The nanobody covers a patch on the Brevundimonas DUF3168 domain-containing protein made mostly of helix, with neighboring loops and one strand residue. The patch is largely small and greasy (alanine, valine, leucine, proline), with a lysine on one side and an aspartate-arginine pair on the other. Every structure and every effect on binding here is a plausible estimate computed by a model, and nothing was measured.

Target sequence: MIDAQLPLQAAAVAALKSDPAVSAIIAGRVFDRAPAEPGTSYITLGASQSVDDSDACHSLVTCFMDVDCWSEAVGYPEVKRLGAVAAKALNADLSVTGFRIVIRRVERVIYQREADGLTSRAIIRLRYDLQATA
Starting nanobody: QVQLVESGGGLVQAGGSLRLSCAASGITFSNYLVGWYRQAPGKERELVAGIVVGGGTTYYADSVKGRFTISRDNAKNTVYLQMNSLKPEDTAVYYCAAQSLTSVNEEYWGQGTQVTVSS

Co-folded model of the target and the binder:
């Protein structure tokens, strides 16, 4: 299996930082690990998983990638807007170096309140089935 | 030591053109999203145009599509923003930024260059 997680991450981060609707909310605040002062709304990278789906004729990998959206705005409206536009930006034909996207979809989006009562979170799970372009 | 150096800003009449340059030292842009951001007084910084240097994919804000063109010169480790048909609302400080796509928290910013478009 040739894993696509790093080039997929690069494409996803580029899309999130560059999409106008996402940028209007988070101004490019996309992080691997949230800094001490991430701002009132931002996106972080979540868990990832890769599964080898190759057969005798094709080099295929299924990549799951979680993206977390965070907001301290009052109530759920901002995080629901951010989750929607982030999911849409990621559910696109991203330019993944060395791979072609065969299937893409948003598996789920979960909206929840954090224990502090002030922070709202959207957890987006993306699935990409990728074929190596050797 | 990483350094981004912007140049090409200035005062121009509405309808005019400017070309901004962002030259990098201390990094090679290949795994970076390199972009131009602008910030007008009292407003948040916004992305104007970006380029994924390794693959060449470009992004533009809706307000500048068709007027601005981002490009790269890999030999000079430089990214350009050609700004045509400038409007007074394009007046802002323009910043070059290089944002690592693999080490996602790694980013570098230039000092900014003023662009002023008079009516």
């Amino acid at each position: 299996m040739i894993d696509a997680q790093l080039p997929l991450q690069a494409a996803a981060v580029a899309a999130l930082k560059s999409d106008p609707a996402v940028s209007a909310i988070i101004a490019g605040r996309v992080f691997d690990r949230a800094p001490a002062e991430p701002g009132t709304s931002y996106i972080t990278l979540g868990a990832s998983q890769s599964v080898d789906d190759s057969d005798a004729c094709h080099s295929l990998v299924t990549c799951f990638m979680d993206v977390d959206c965070w907001s301290e705005a009052v109530g759920y409206p901002e995080v629901k807007r951010l989750g929607a536009v982030a999911a849409k930006a990621l559910n696109a034909d991203l330019s993944v170096t060395g791979f072609r996207i065969v299937i893409r979809r948003v598996e789920r989006v979960i909206y929840q309140r954090e224990a502090d009562g002030l922070t709202s979170r959207a957890i987006i799970r993306l699935r990409y089935d990728l074929q190596a372009t050797a | 030591q990483v350094q981004l150096v912007e140049s090409g800003g200035g005062l121009v009449q509405a309808g005019g053109s400017l070309r901004l340059s962002c030259a990098a030292s201390g990094i090679t842009f290949s795994n970076y999203l390199v972009g131009w951001y602008r910030q007008a007084p009292g407003k948040e910084r916004e992305l104007v145009a970006g380029i994924v240097v390794g693959g060449g994919t470009t992004y533009y804000a809706d307000s500048v599509k068709g007027r601005f063109t981002i490009s790269r010169d890999n030999a000079k480790n430089t990214v350009y923003l050609q700004m045509n048909s400038l409007k007074p609302e394009d007046t802002a400080v323009y910043y070059c930024a290089a944002q690592s796509l693999t080490s996602v928290n790694e980013e570098y910013w230039g000092q900014g260059t003023q662009v002023t478009v008079s009516s």

Residue numbers simply count along each chain, so they won't match standard antibody numbering. "The parent sequence" means the best design so far, which each trial was built on and compared with.

In the starting model, the nanobody's CDR3 did much of the work. Leu101 sat among the target's Ala10, Val13 and Ala14, and its backbone hydrogen-bonded to Gln9. Val104 lay against Val13, Val30, Phe31 and Asp32, while the Asn105 side chain hydrogen-bonded to the backbone of Asp32 and Arg33. On the other side, Leu33 (CDR1) and Gln99 (CDR3) met Lys17, and Leu47 (framework) and Tyr59 (CDR2) met Ser18.

## Trial 1: Phe29Leu + Leu33Tyr + Thr102Tyr

Two of these mutations were in CDR1: Phe29 had no steady contact with the target, and Leu33 lay on Lys17. The third was in CDR3, where Thr102 touched Leu6 and its backbone hydrogen-bonded to Gln9.

Predicted binding was improved, and the triple mutant became the parent sequence. Tyr102 kept the backbone bond and reached Ala10 as well as Leu6; Tyr33 stayed on Lys17. The nanobody also shifted, bringing Val52 onto Ala14 and Tyr59 onto Pro20. The larger surface of Tyr102 probably helped, but the three mutations were never separated.

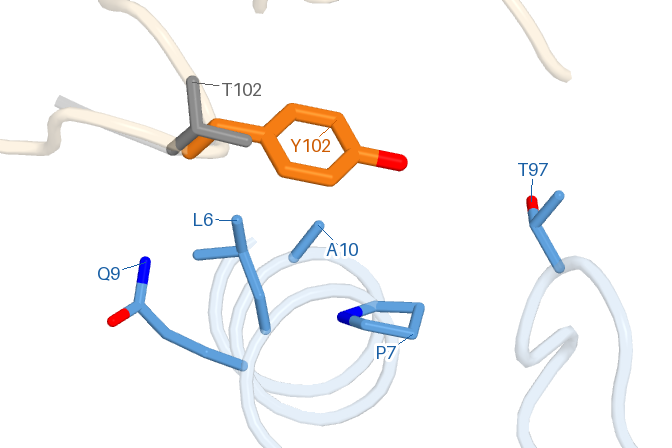
Thr102Tyr beside target residues Leu6, Gln9 and Ala10, with the old side chain in gray, the new one in orange and the target in blue. These views use one predicted model apiece and draw its polar contacts as dashes; some don't hold up in repeat predictions, and the text doesn't count them.

## Trial 2: Val52Asn + Val104Ile

Val52, in CDR2, rested on Ala14. Val104, in CDR3, touched Phe31, Asp32 and Leu45.

This pair left predicted binding greatly reduced, so the parent sequence stood. Ile104 kept all its contacts and added Val13 and Val30, whereas Asn52 had only a marginal touch on Ala14. A polar side chain may suit that small nonpolar neighbor poorly, though the pair doesn't show which mutation did the harm.

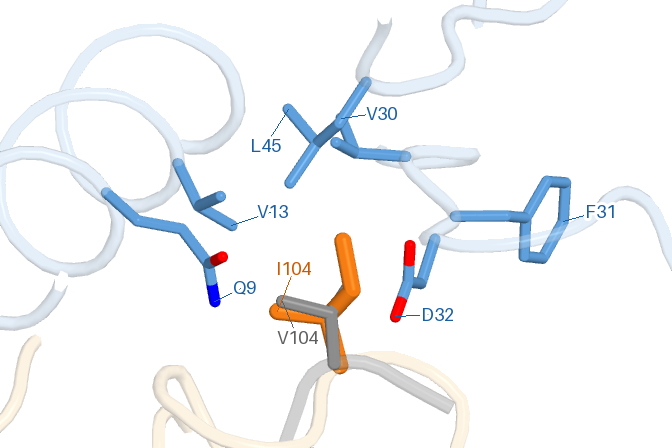
Val104Ile beside target residues Val13, Val30, Phe31 and Leu45.

## Trial 3: Tyr59Phe + Leu101Trp + Asn105Ser

Three contact residues changed together. Tyr59 touched Ser18, Pro20 and Ser23; Leu101 sat among Ala10, Val13 and Ala14; Asn105 held the backbone of Asp32 and Arg33.

Predicted binding was sharply reduced, and the parent sequence was kept. The model couldn't place this variant reliably, so there are no new contacts to interpret. Trp101 is much bulkier than leucine and may have been too large for its site, but any of the three could have contributed.

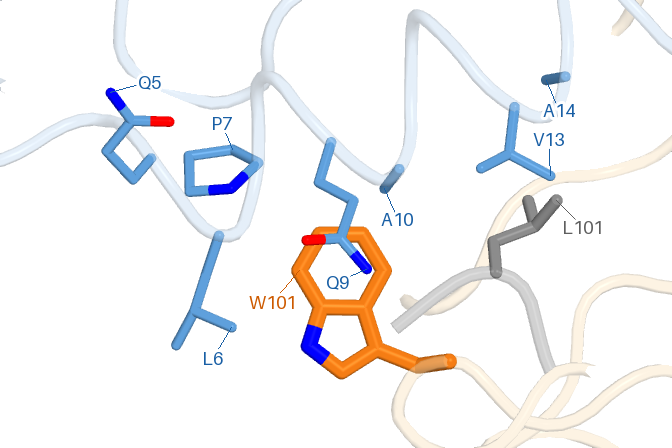
Leu101Trp beside target residues Ala10, Val13 and Ala14.

## Trial 4: Tyr33Val + Tyr102Arg + Asn105Arg

Here Tyr33 lay on Lys17, Tyr102 covered Leu6 and Ala10, and Asn105 bonded to the backbone of Asp32 and Arg33.

The parent sequence stayed in place: predicted binding was reduced by a wide margin. No trustworthy placement came out of the model. One likely problem is Arg102, which brought a charge to a spot where tyrosine had met nonpolar Leu6 and Ala10.

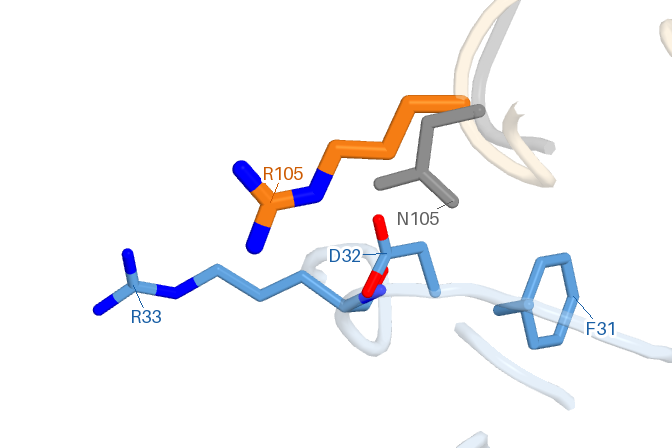
Asn105Arg, laid onto the parent's pose, beside target residues Phe31, Asp32 and Arg33.

## Trial 5: Tyr59Arg + Leu101Val + Val104Ala

Tyr59 contacted Ser18, Pro20 and Ser23. Leu101 filled the space by Ala10, Val13 and Ala14, and Val104 met Phe31, Asp32 and Leu45.

With all three changed, predicted binding was far lower than the parent's, which remained in place. The variant's position was too uncertain to read contacts from. Valine and alanine are both smaller than the residues they replaced, so lost nonpolar contact is a reasonable guess.

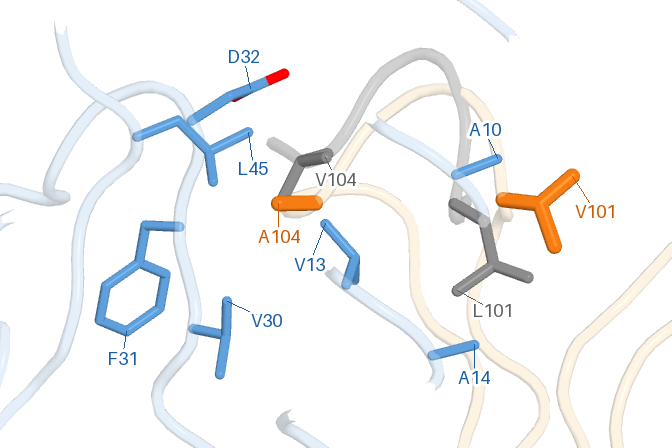
Val104Ala and Leu101Val beside target residues Ala10, Val13, Phe31 and Leu45.

## Trial 6: Tyr59Leu + Tyr102Phe + Asn105Gly

Tyr59 was on Ser18, Pro20 and Ser23, Tyr102 on Leu6 and Ala10, and Asn105 on Asp32 and Arg33.

Predicted binding was heavily reduced, leaving the parent sequence unchanged. The model offered no dependable pose. Glycine has no side chain, so it couldn't replace the side-chain hydrogen bonds of Asn105; how much the other two mutations added is unknown.

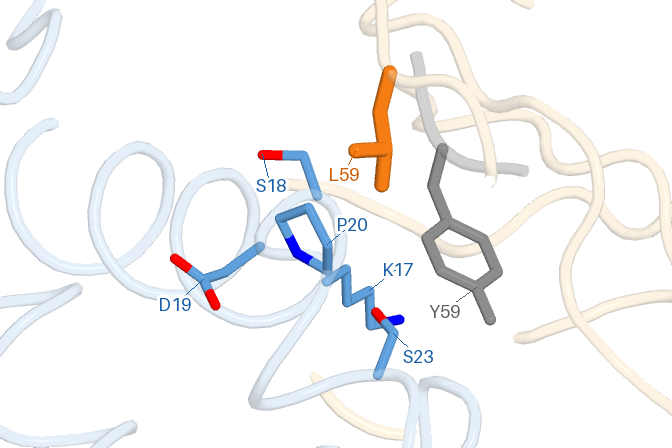
Tyr59Leu beside target residues Ser18, Pro20 and Ser23.

## Trial 7: Tyr59Leu + Leu101Val

This was a smaller set: Tyr59, with its contacts to Ser18, Pro20 and Ser23, and Leu101, next to Ala10, Val13 and Ala14.

Predicted binding was reduced severely, and the parent sequence carried on. Where the variant sat couldn't be settled. Tyr59Leu removed an aromatic ring and Leu101Val shortened a nonpolar side chain, so both may have cost contact.

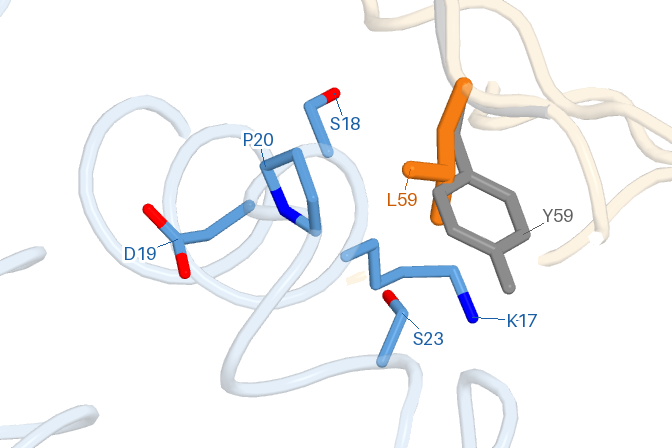
Tyr59Leu, laid onto the parent's pose, beside target residues Ser18, Pro20 and Ser23.

## Trial 8: Val52Asn + Thr57Ala + Val104Ile

This repeated the pair from trial 2 and added Thr57Ala in CDR2. In the parent, Val52 touched Ala14, Thr57 touched Ser18, and Val104 touched Phe31, Asp32 and Leu45.

Predicted binding was once more greatly reduced, and the parent sequence held. Ile104 again gained Val13 and Val30, Asn52 again had little hold on Ala14, and Ala57 had no steady contact at all. As before, a polar residue beside Ala14 is a plausible weak point, not a proven one.

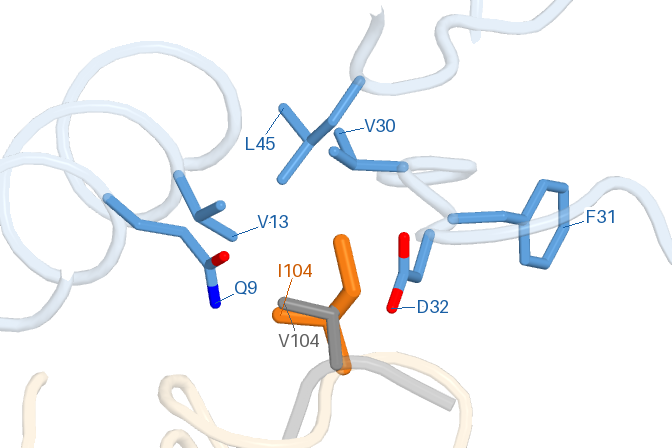
Val104Ile, from the triple mutant, beside target residues Val13, Val30, Phe31 and Leu45.

## Trial 9: Thr57Ala + Leu101Asp + Tyr102Arg

Thr57 met Ser18. Leu101 sat among Ala10, Val13 and Ala14, and Tyr102 lay on Leu6 and Ala10; the backbone of each hydrogen-bonded to Gln9.

The outcome was a large reduction in predicted binding, so the parent sequence stayed. No firm pose was found. The likely reason is that two charged side chains replaced ones lying against nonpolar target residues.

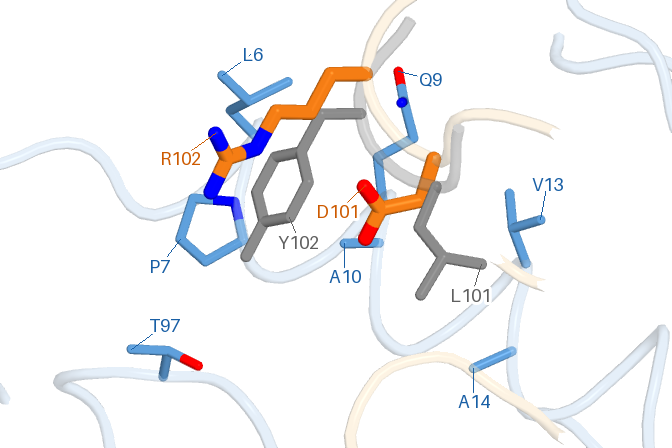
Leu101Asp and Tyr102Arg, laid onto the parent's pose, beside target residues Leu6, Ala10, Val13 and Ala14.

## Trial 10: Tyr59Phe + Tyr102His

Both mutations replaced a tyrosine, one touching Ser18, Pro20 and Ser23, the other Leu6 and Ala10.

Predicted binding was much reduced, and the parent sequence was retained. The model gave no reliable contacts for either new residue. Histidine is smaller and more polar than tyrosine, which may suit Leu6 and Ala10 less well, but Tyr59Phe could equally be involved.

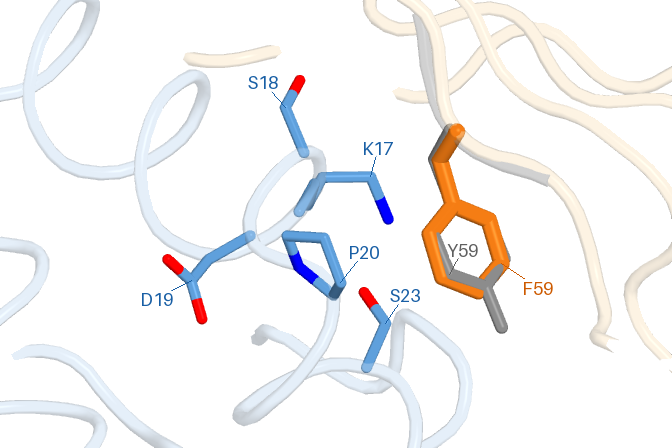
Tyr59Phe, laid onto the parent's pose, beside target residues Ser18, Pro20 and Ser23.

## Trial 11: Tyr33Val + Thr58Met

Tyr33 lay on Lys17, while Thr58, in CDR2, made only slight contact with Ser18.

This too reduced predicted binding by a large amount, and the parent sequence was not replaced. This time the contacts could be read. Val33 touched Ala14 instead of Lys17, Met58 had no steady contact, and the shifted nanobody lost Tyr59's contacts with Pro20 and Ser23. Valine is smaller than tyrosine and has no ring, which may be why its contact with Lys17 was given up.

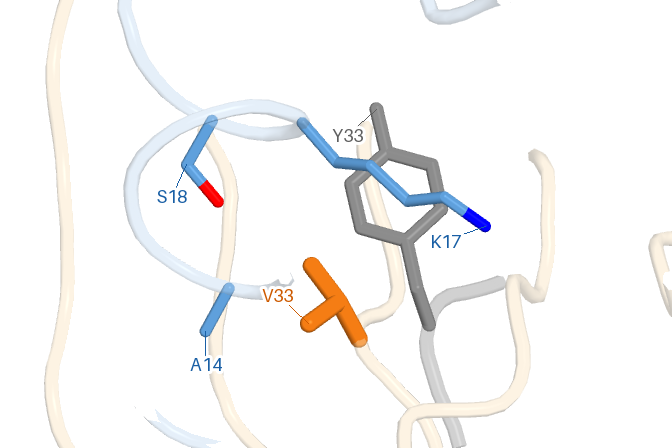
Tyr33Val beside target residues Ala14, Lys17 and Ser18.

## Trial 12: Val52Glu + Thr58Asp + Tyr59Phe

All three mutations were in CDR2. Val52 rested on Ala14, Thr58 grazed Ser18, and Tyr59 covered Ser18, Pro20 and Ser23.

The parent sequence kept its place, as predicted binding was drastically reduced. The pose was too uncertain to interpret. Glu52 put a negative charge where a nonpolar side chain had met Ala14, a probable but unisolated cause.

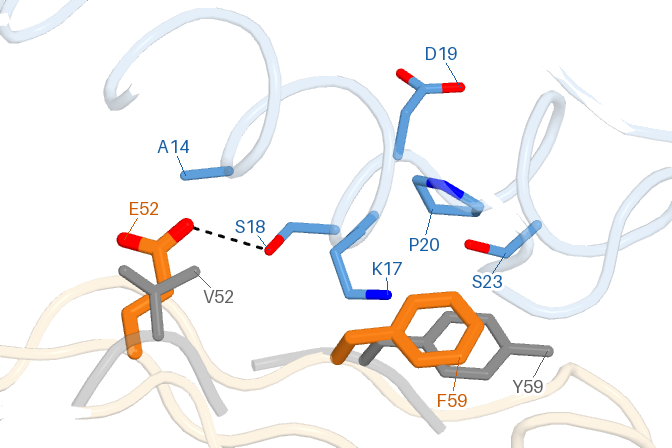
Tyr59Phe and Val52Glu beside target residues Ala14, Ser18, Pro20 and Ser23.

## Trial 13: Tyr33Phe + Val104Ile + Asn105Gly

Tyr33 was on Lys17, Val104 on Phe31, Asp32 and Leu45, and Asn105 on Asp32 and Arg33.

Predicted binding was strongly reduced, with the parent sequence kept. Ile104 gained contacts, including Gln9 and Val13, and Phe33 moved to Ser18. Gly105 merely brushed Val30. Losing the asparagine side chain, and with it the bonds to Asp32 and Arg33, is the clearest candidate.

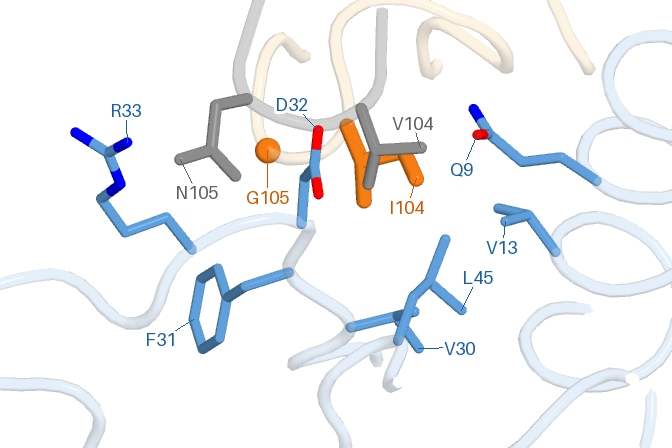
Val104Ile and Asn105Gly beside target residues Val30, Phe31, Asp32 and Arg33.

## Trial 14: Tyr33Val + Tyr102Met

Again two tyrosines were replaced: Tyr33, on Lys17, and Tyr102, on Leu6 and Ala10.

Predicted binding was reduced far below that of the parent sequence, which continued. The model didn't commit to a placement. Both mutations removed an aromatic ring, and that shared loss may be the reason.

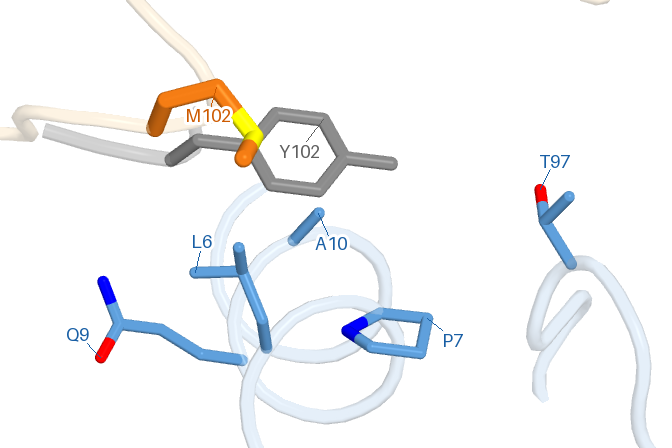
Tyr102Met beside target residues Leu6, Gln9 and Ala10.

## Trial 15: Tyr59Asp + Leu101Phe

Tyr59 touched Ser18, Pro20 and Ser23; Leu101 touched Ala10, Val13 and Ala14.

A steep reduction in predicted binding followed, and the parent sequence remained. No contacts could be trusted. Asp59 replaced a large aromatic side chain with a small charged one, which probably cost contact, though Phe101 may also have fitted badly.

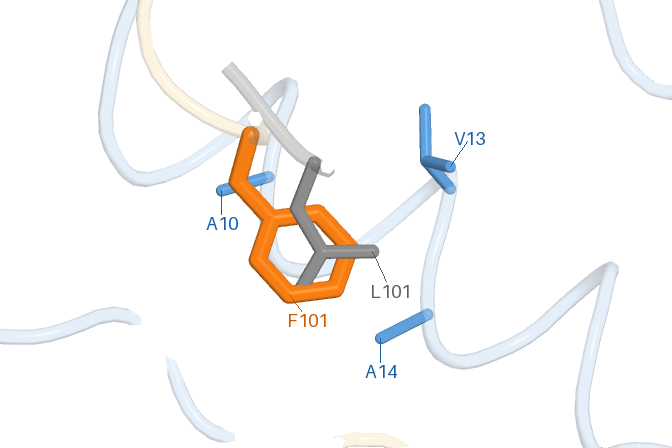
Leu101Phe beside target residues Ala10, Val13 and Ala14.

## Trial 16: Tyr33Phe + Thr57Val

Tyr33 lay on Lys17 and Thr57 on Ser18.

Predicted binding was improved, and this double mutant became the parent sequence. Phe33 stayed on Lys17, where Gln99 now packed too, while Val57 kept only a faint touch on Ser18. Phenylalanine preserved the ring, but these small changes don't really explain the predicted gain or say which mutation earned it.

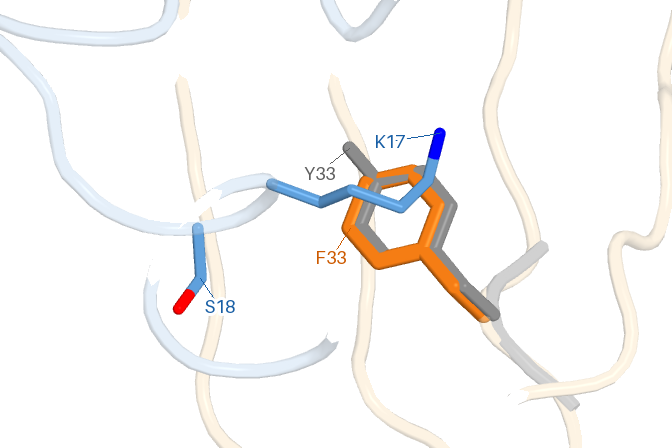
Tyr33Phe beside target residues Lys17 and Ser18.

## What this target wants from a binder

The design with the best predicted binding overall was the double mutant from trial 16, which carries Leu29, Phe33, Val57 and Tyr102 relative to the start.

Final sequence: QVQLVESGGGLVQAGGSLRLSCAASGITLSNYFVGWYRQAPGKERELVAGIVVGGGVTYYADSVKGRFTISRDNAKNTVYLQMNSLKPEDTAVYYCAAQSLYSVNEEYWGQGTQVTVSS

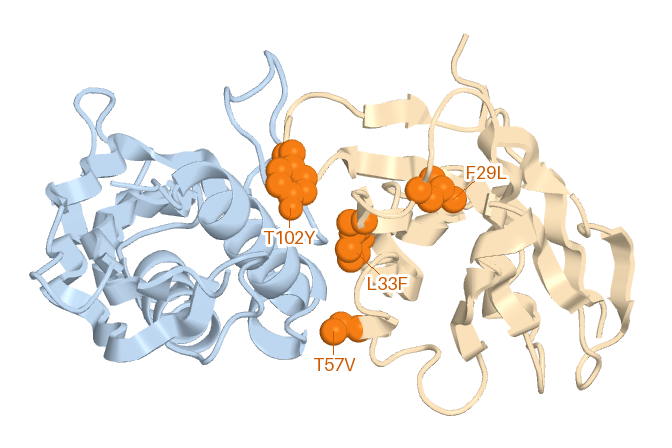
The whole final complex, with the target in pale blue, the nanobody in pale orange and the side chains that differ from the start as orange spheres.

The predictions favor an aromatic residue at 33, against the target's Lys17. Tyrosine and phenylalanine each arrived in a design with improved predicted binding, although phenylalanine also sat in one that fell, while valine appeared only in designs predicted to be worse. At 102, tyrosine over Leu6 and Ala10 is the best supported choice; arginine, phenylalanine, histidine and methionine all came with large predicted losses.

Leu101 seems to want a medium-sized nonpolar side chain among Ala10, Val13 and Ala14, since smaller, bulkier and charged replacements all sat in combinations with reduced predicted binding. Asn105 is best kept for its side-chain bonds to the backbone of Asp32 and Arg33, and Tyr59 for its contacts with Ser18, Pro20 and Ser23. Val52 suits Ala14 better, it seems, than asparagine or glutamate. At 104, isoleucine gained contacts yet never came with a predicted improvement, so valine is the safer choice. Position 57 tolerated valine.

The main things to avoid, on these predictions, are charges facing the nonpolar helix surface and the loss of the Asn105 side chain. All of this comes from mutations made together, so testing them singly would be the most useful next step.